Biochemist: Which surface does this minibinder cover? The target is a DUF3842 family protein from Aerococcaceae.

Target: MKKVLIIDGQGGKIGSVFAEKIIKEQLPVELLVVGTNAIATQTMLKVGKINGATGESAICFNANNVDILIAPVGLLFEYSFFGEVTPQMVEAIRKSNAEKIIIPFSQCNHYHFIGENISMSRIIELGYEKLKELI

Starting binder: GELKLEIDISGMNDSELFLFYSLMAVYPKSKDPRGLKEVLDMFKDQIENSDISEKVREKLLSLIKKIREQL

Computed backbone of the complex, before any changes:
């Protein structure tokens, strides 16, 4: 069974929506959620019976022990989320051999696309479809 | 400055669209060129190794080049 790690920061909203989809659709995966802070972890844990941990040590330990790693784009850049994302977190995520599903955040509003309007829910849907392809 | 692009995405499948959106999220997040170069190299590798159409691959690689030009 594939091991899936969701990492999220700030309030944990992106990670919680992903975790909720996995639980509600009963995907055959071993799910772990790790927050950069306790609020993000708690938000993700509230969606169901899910294992979780918090902090830099948990991210660094688990990042290369999973098959699929799901994280918002900020986790790729040092000091994102107002300094909350540490260099050690970034290094562990970038160096991980896991298949990475990097969720774009809404700051893309300055780009003009020919097509339908892009929402957070559509972005998460596309990321979830990618997850299903990898399991 | 802000990057303004008019890109036709209507022919992209879900996998191609996700790569496109993930790449487009990178530019506003990097105020430090050091990190952006490493992340763009990561995405270049993903795009080169992805099972996507050659037409879309060329679009995405060209987009990486345009982003680098604004550093």

Structural biologist: An exposed strand and a largely hydrophobic patch of neighbouring helices and loops. The binder pairs its own strand with that one and lays two helices across the patch. Nothing here is measured: every structure and outcome is a computed prediction.

Biochemist: Estimate what E6D, S22A and F43L together do to binding.

Structural biologist: They likely impair it, and the design has no reliable pose. Binder Ser22 loses the hydroxyl that hydrogen-bonds to the target's Ile102 backbone. That may matter most, since strand residue Glu6 and second-helix Phe43 only graze the target, but no swap is isolated.

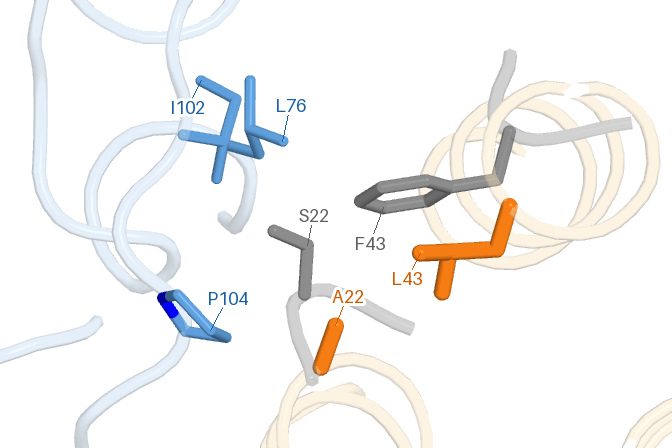
S22A and F43L near target Leu76, Ile102 and Pro104, with old side chains gray, new ones orange and target residues blue. Only one of the repeated predictions is pictured each time, with dashes for its possible hydrogen bonds; some don't hold up in repeat predictions, and the text doesn't count them.

Biochemist: K4Y with F18V: keep or toss?

Structural biologist: Toss; predicted binding worsens, and the pose is uncertain. Loop residue Lys4 is peripheral, but Phe18, on the binder's first helix, packs against target Ile101, Pro104, Leu126 and Gly127. Valine may be too small to span them.

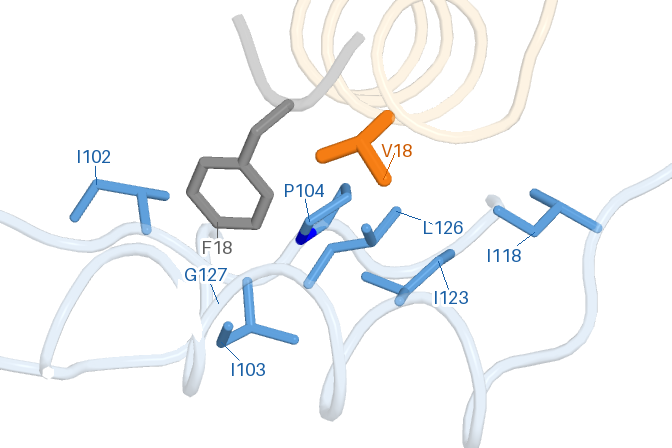
F18V among target Pro104, Leu126 and Gly127.

Biochemist: Do L3I and E6Y hurt?

Structural biologist: Yes, in the prediction, and no dependable pose emerges. Binder Leu3 and Glu6 only brush the target's His110 to His112 stretch, so their contacts don't explain it.

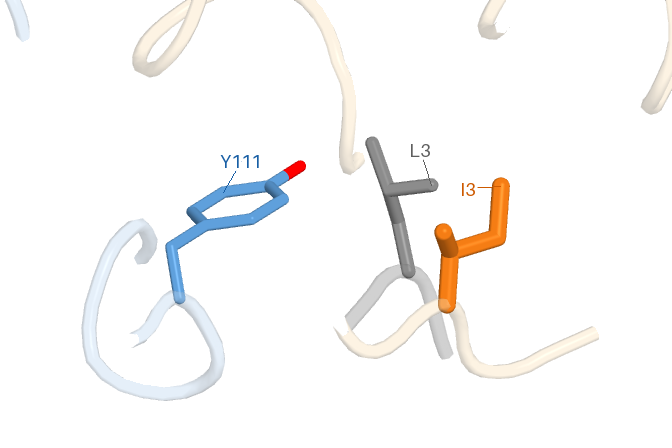
L3I beside target Tyr111, with the variant laid onto the parent's pose.

Biochemist: Does binding survive L17E?

Structural biologist: Yes, it is predicted to improve, making this the parent, the design we build on. On the first helix, Leu17 hardly reaches target Leu126. Glutamate packs against it and forms a salt bridge with target Arg122, apparently outweighing repulsion from the target's nearby Glu116.

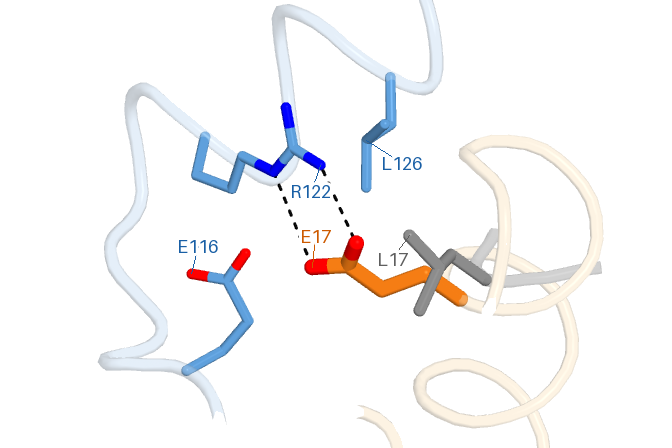
L17E with target Glu116, Arg122 and Leu126.

Biochemist: What would you expect from A25M, P28A and F43W?

Structural biologist: Much weaker predicted binding, with no trustworthy pose. Binder Ala25 sits against target Val73 and Pro104, and Phe43 now rests on target Ile102, so larger side chains could crowd either spot. Replacing Pro28, near target Tyr111, might also reshape the first helix.

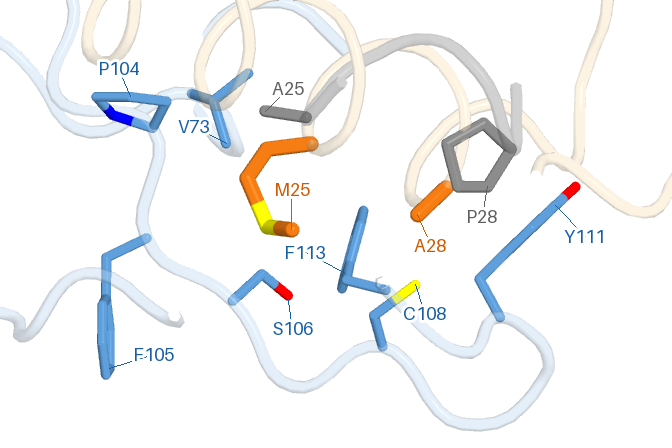
A25M and P28A near target Val73, Pro104 and Tyr111.

Biochemist: Keep or toss V39A?

Structural biologist: Toss; modelled binding worsens. From the second helix, Val39 packs on target Leu76 and Phe77. Alanine reaches only Phe77, which binder Leu36 also lets go. Despite gains elsewhere, this hydrophobic patch seems to need valine's bulk.

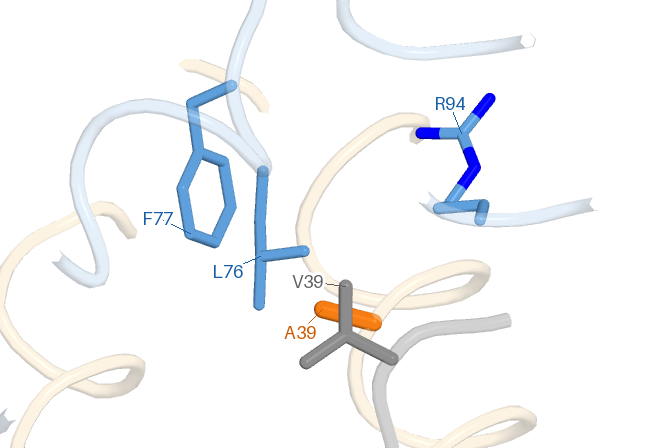
V39A beside target Leu76, Phe77 and Arg94.

Biochemist: Does D14F with F18I do harm?

Structural biologist: Yes, predicted binding falls sharply, and the binder can't be placed reliably. The first helix loses both Asp14's charge, which pairs with target Arg122, and Phe18's ring. Either swap could be responsible.

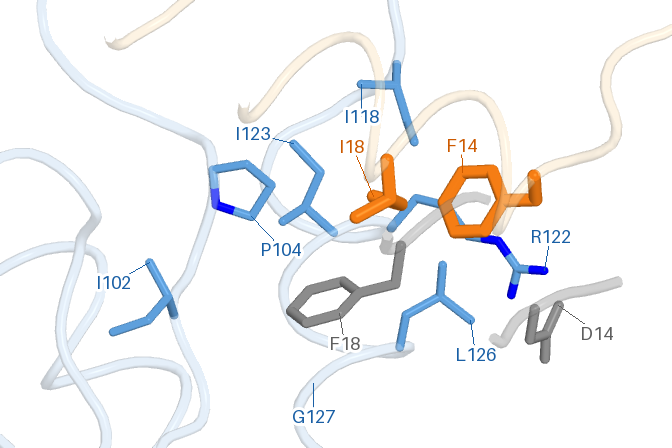
D14F and F18I near target Pro104, Arg122 and Leu126.

Biochemist: Does binding withstand D8R, R34F and E38T?

Structural biologist: No, it is predicted to weaken greatly, leaving the pose unresolved. In the parent, strand residue Asp8 packs on target Ile114, while second-helix Glu38 meets target Arg94 and Arg34 skims target Glu78. Three charges change at once, so the cause is unclear.

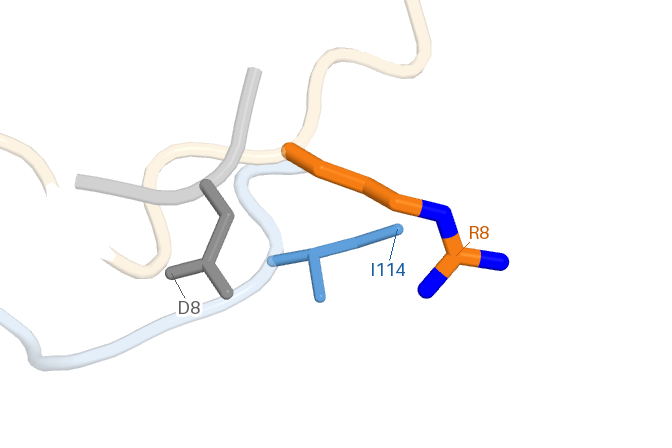
D8R beside target Ile114.

Biochemist: Estimate the effect of E2K.

Structural biologist: It likely impairs binding severely, with no credible pose. Glu2, in the binder's opening loop, makes only glancing contact with target Tyr111. The charge reversal may matter, but the contacts don't show why.

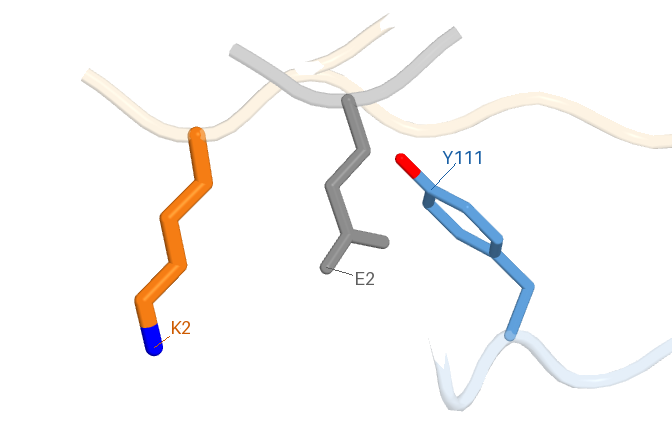
E2K near target Tyr111, with the variant laid onto the parent's pose.

Biochemist: F18I, V26A and E38Q: keep or toss?

Structural biologist: Toss; predicted binding is far worse and the placement doubtful. Binder Val26 shrinks where it meets target Phe77, and Glu38 loses its charge beside target Arg94. Every design replacing Phe18 fares worse, suggesting its ring matters, though it never changes alone.

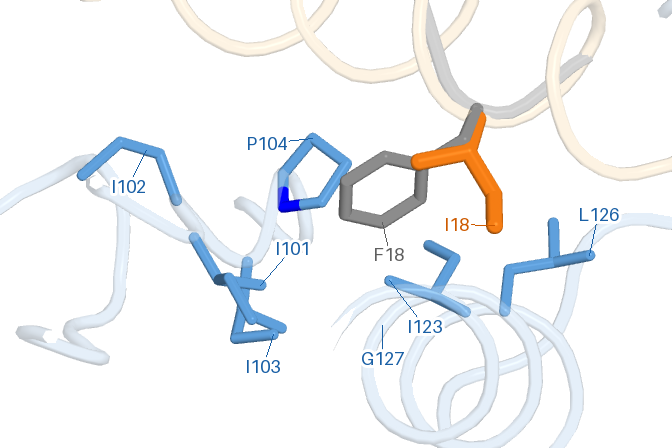
F18I among target Ile101, Pro104 and Leu126, with the variant laid onto the parent's pose.

Biochemist: Do D14E and M42F hurt?

Structural biologist: No, predicted binding is essentially unchanged, and the parent stays. Binder Glu14 keeps the salt bridge to target Arg122 but nears the like charge of target Glu129. On the second helix, Phe42 adds target Leu76 and Ile102 to methionine's contact with Lys100. The effects may be small or may cancel.

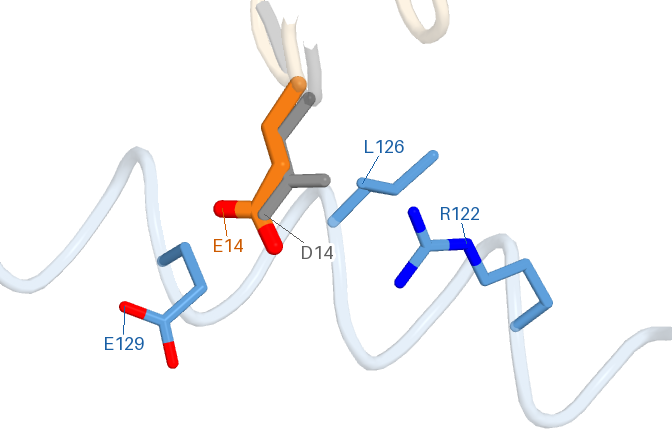
D14E with target Arg122, Leu126 and Glu129.

Biochemist: Does binding survive F20M with A25G?

Structural biologist: Yes, the prediction improves, and both carry forward. Binder Met20 packs on target Phe113 as phenylalanine does, while Gly25 only skims target Val73 and Pro104. Along the same helix, Phe18 trades target Pro104 for Ile103, and Tyr27 gains target His110 and Tyr111. Smaller residues may let the helix settle differently, though neither swap earns the credit alone.

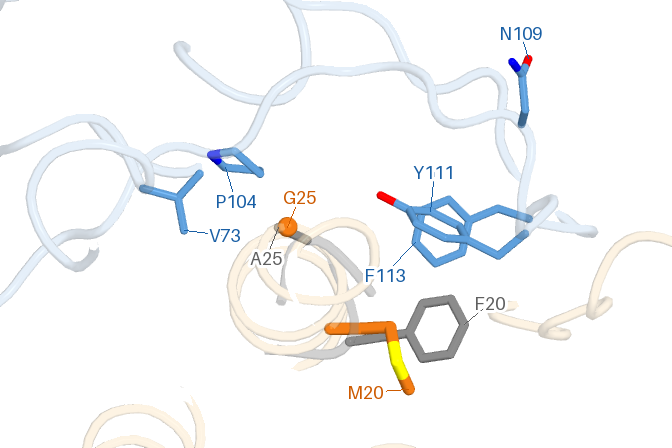
F20M and A25G near target Val73, Pro104 and Phe113.

Biochemist: Your estimate for K29A?

Structural biologist: It likely improves binding, so it joins the parent. At the end of the first helix, Lys29 packs on target Phe77; alanine contacts both Phe77 and Val73. Binder Ser30 and Lys31 now reach target Phe77 and Ser80, although Ile9 loses its backbone bond to target Ile114. A small, uncharged residue probably suits this hydrophobic spot better.

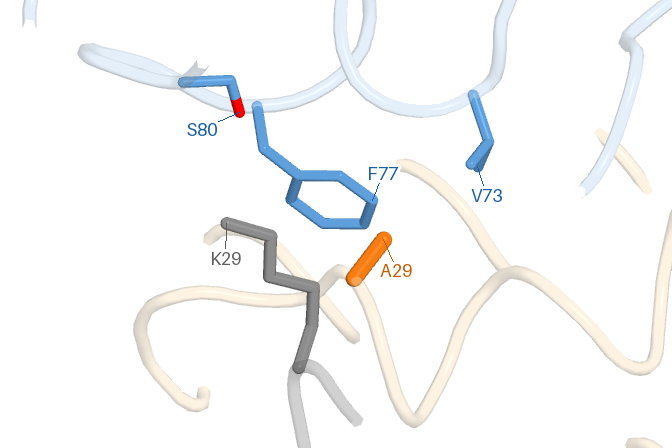
K29A beside target Val73, Phe77 and Ser80.

Biochemist: Q46I, D51K and L63N: keep or toss?

Structural biologist: Keep all three in the parent; predicted binding improves. Yet second-helix Gln46 gives up a hydrogen bond to the target's Lys100 backbone, and none of the new residues, including loop Lys51 and third-helix Asn63, steadily touches the target. Binder Ile9 regains its backbone bond to target Ile114, so the benefit may be indirect.

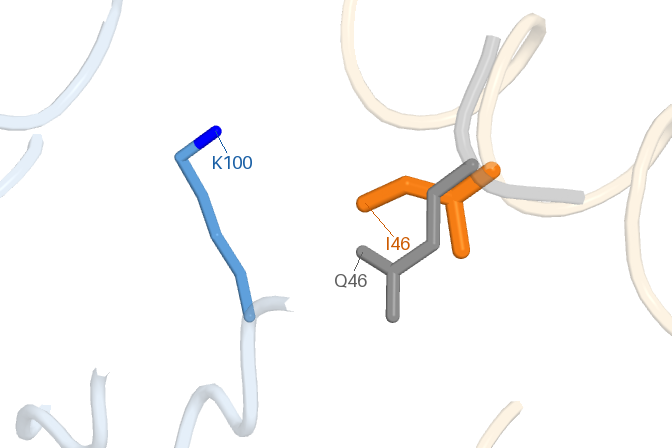
Q46I near target Lys100.

Biochemist: Does D14A hurt?

Structural biologist: No, computed binding is about the same, and the parent stays. Alanine loses the salt bridge to target Arg122 and most contact with target Leu126. Perhaps binder Glu17 is partner enough for that arginine.

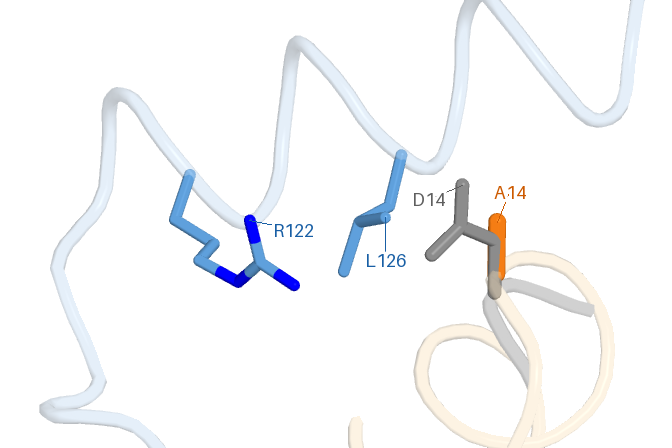
D14A beside target Arg122 and Leu126.

Biochemist: Does binding survive M24I with V39A?

Structural biologist: No, it is predicted to weaken greatly, and the pose shifts. First-helix Met24 packs on target Tyr111 and hydrogen-bonds to it through the backbone; isoleucine holds no steady contact. Ala39 loses target Leu76 and Arg94, and binder Leu5 unpairs from target His112. V39A is unfavorable even alone, so isoleucine's share is uncertain.

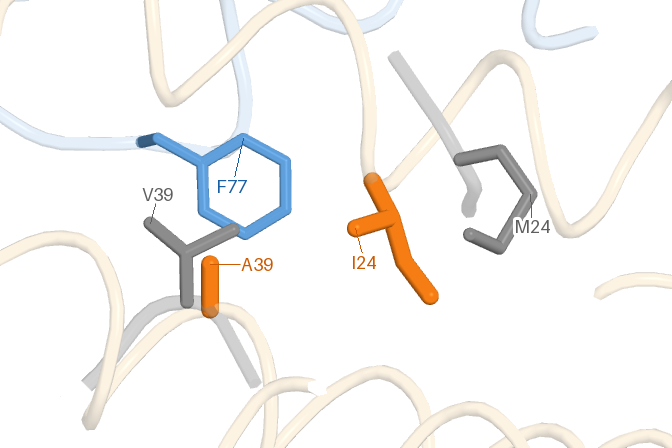
M24I and V39A with target Phe77, the parent laid onto the new pose.

Biochemist: Which design is best overall?

Structural biologist: The one carrying L17E, F20M, A25G, K29A, Q46I, D51K and L63N. Its predicted binding is far better than the starting binder's, with a confidently modelled interface.

Final binder: GELKLEIDISGMNDSEEFLMYSLMGVYPASKDPRGLKEVLDMFKDIIENSKISEKVREKLLSNIKKIREQL

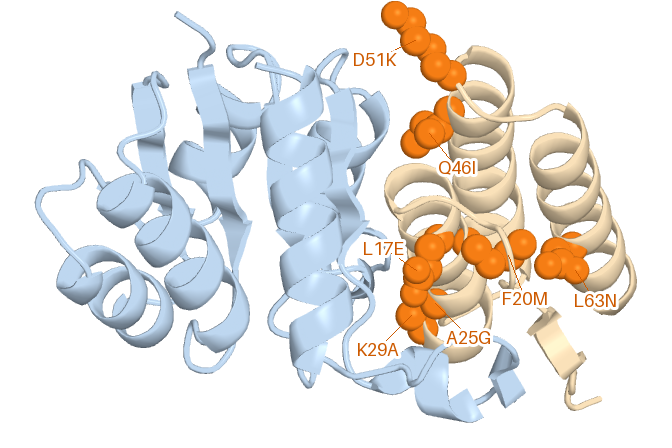
The final complex, with the target pale blue, the binder pale orange and side chains that differ from the start as orange spheres.

Biochemist: So what does this target want from a binder?

Structural biologist: The predictions favor backbone pairing of binder Leu5, Ile7 and Ile9 with target His112 and Ile114. They favor hydrophobic packing from binder Phe18 and Tyr21 around target Leu126, Met24 on target Tyr111, and Val26 and Val39 on target Phe77, with Ser22 hydrogen-bonding to the target's Ile102 backbone. Target Arg122 suits an acid at binder position 17, and with that present, Asp14 is dispensable. Near target Val73, small residues are favored at binder position 29 and probably 25. Avoid alanine at 39 and lysine at 2, and be wary of shrinking Phe18 or removing Glu38's charge opposite target Arg94, though those two warnings rest on combined swaps.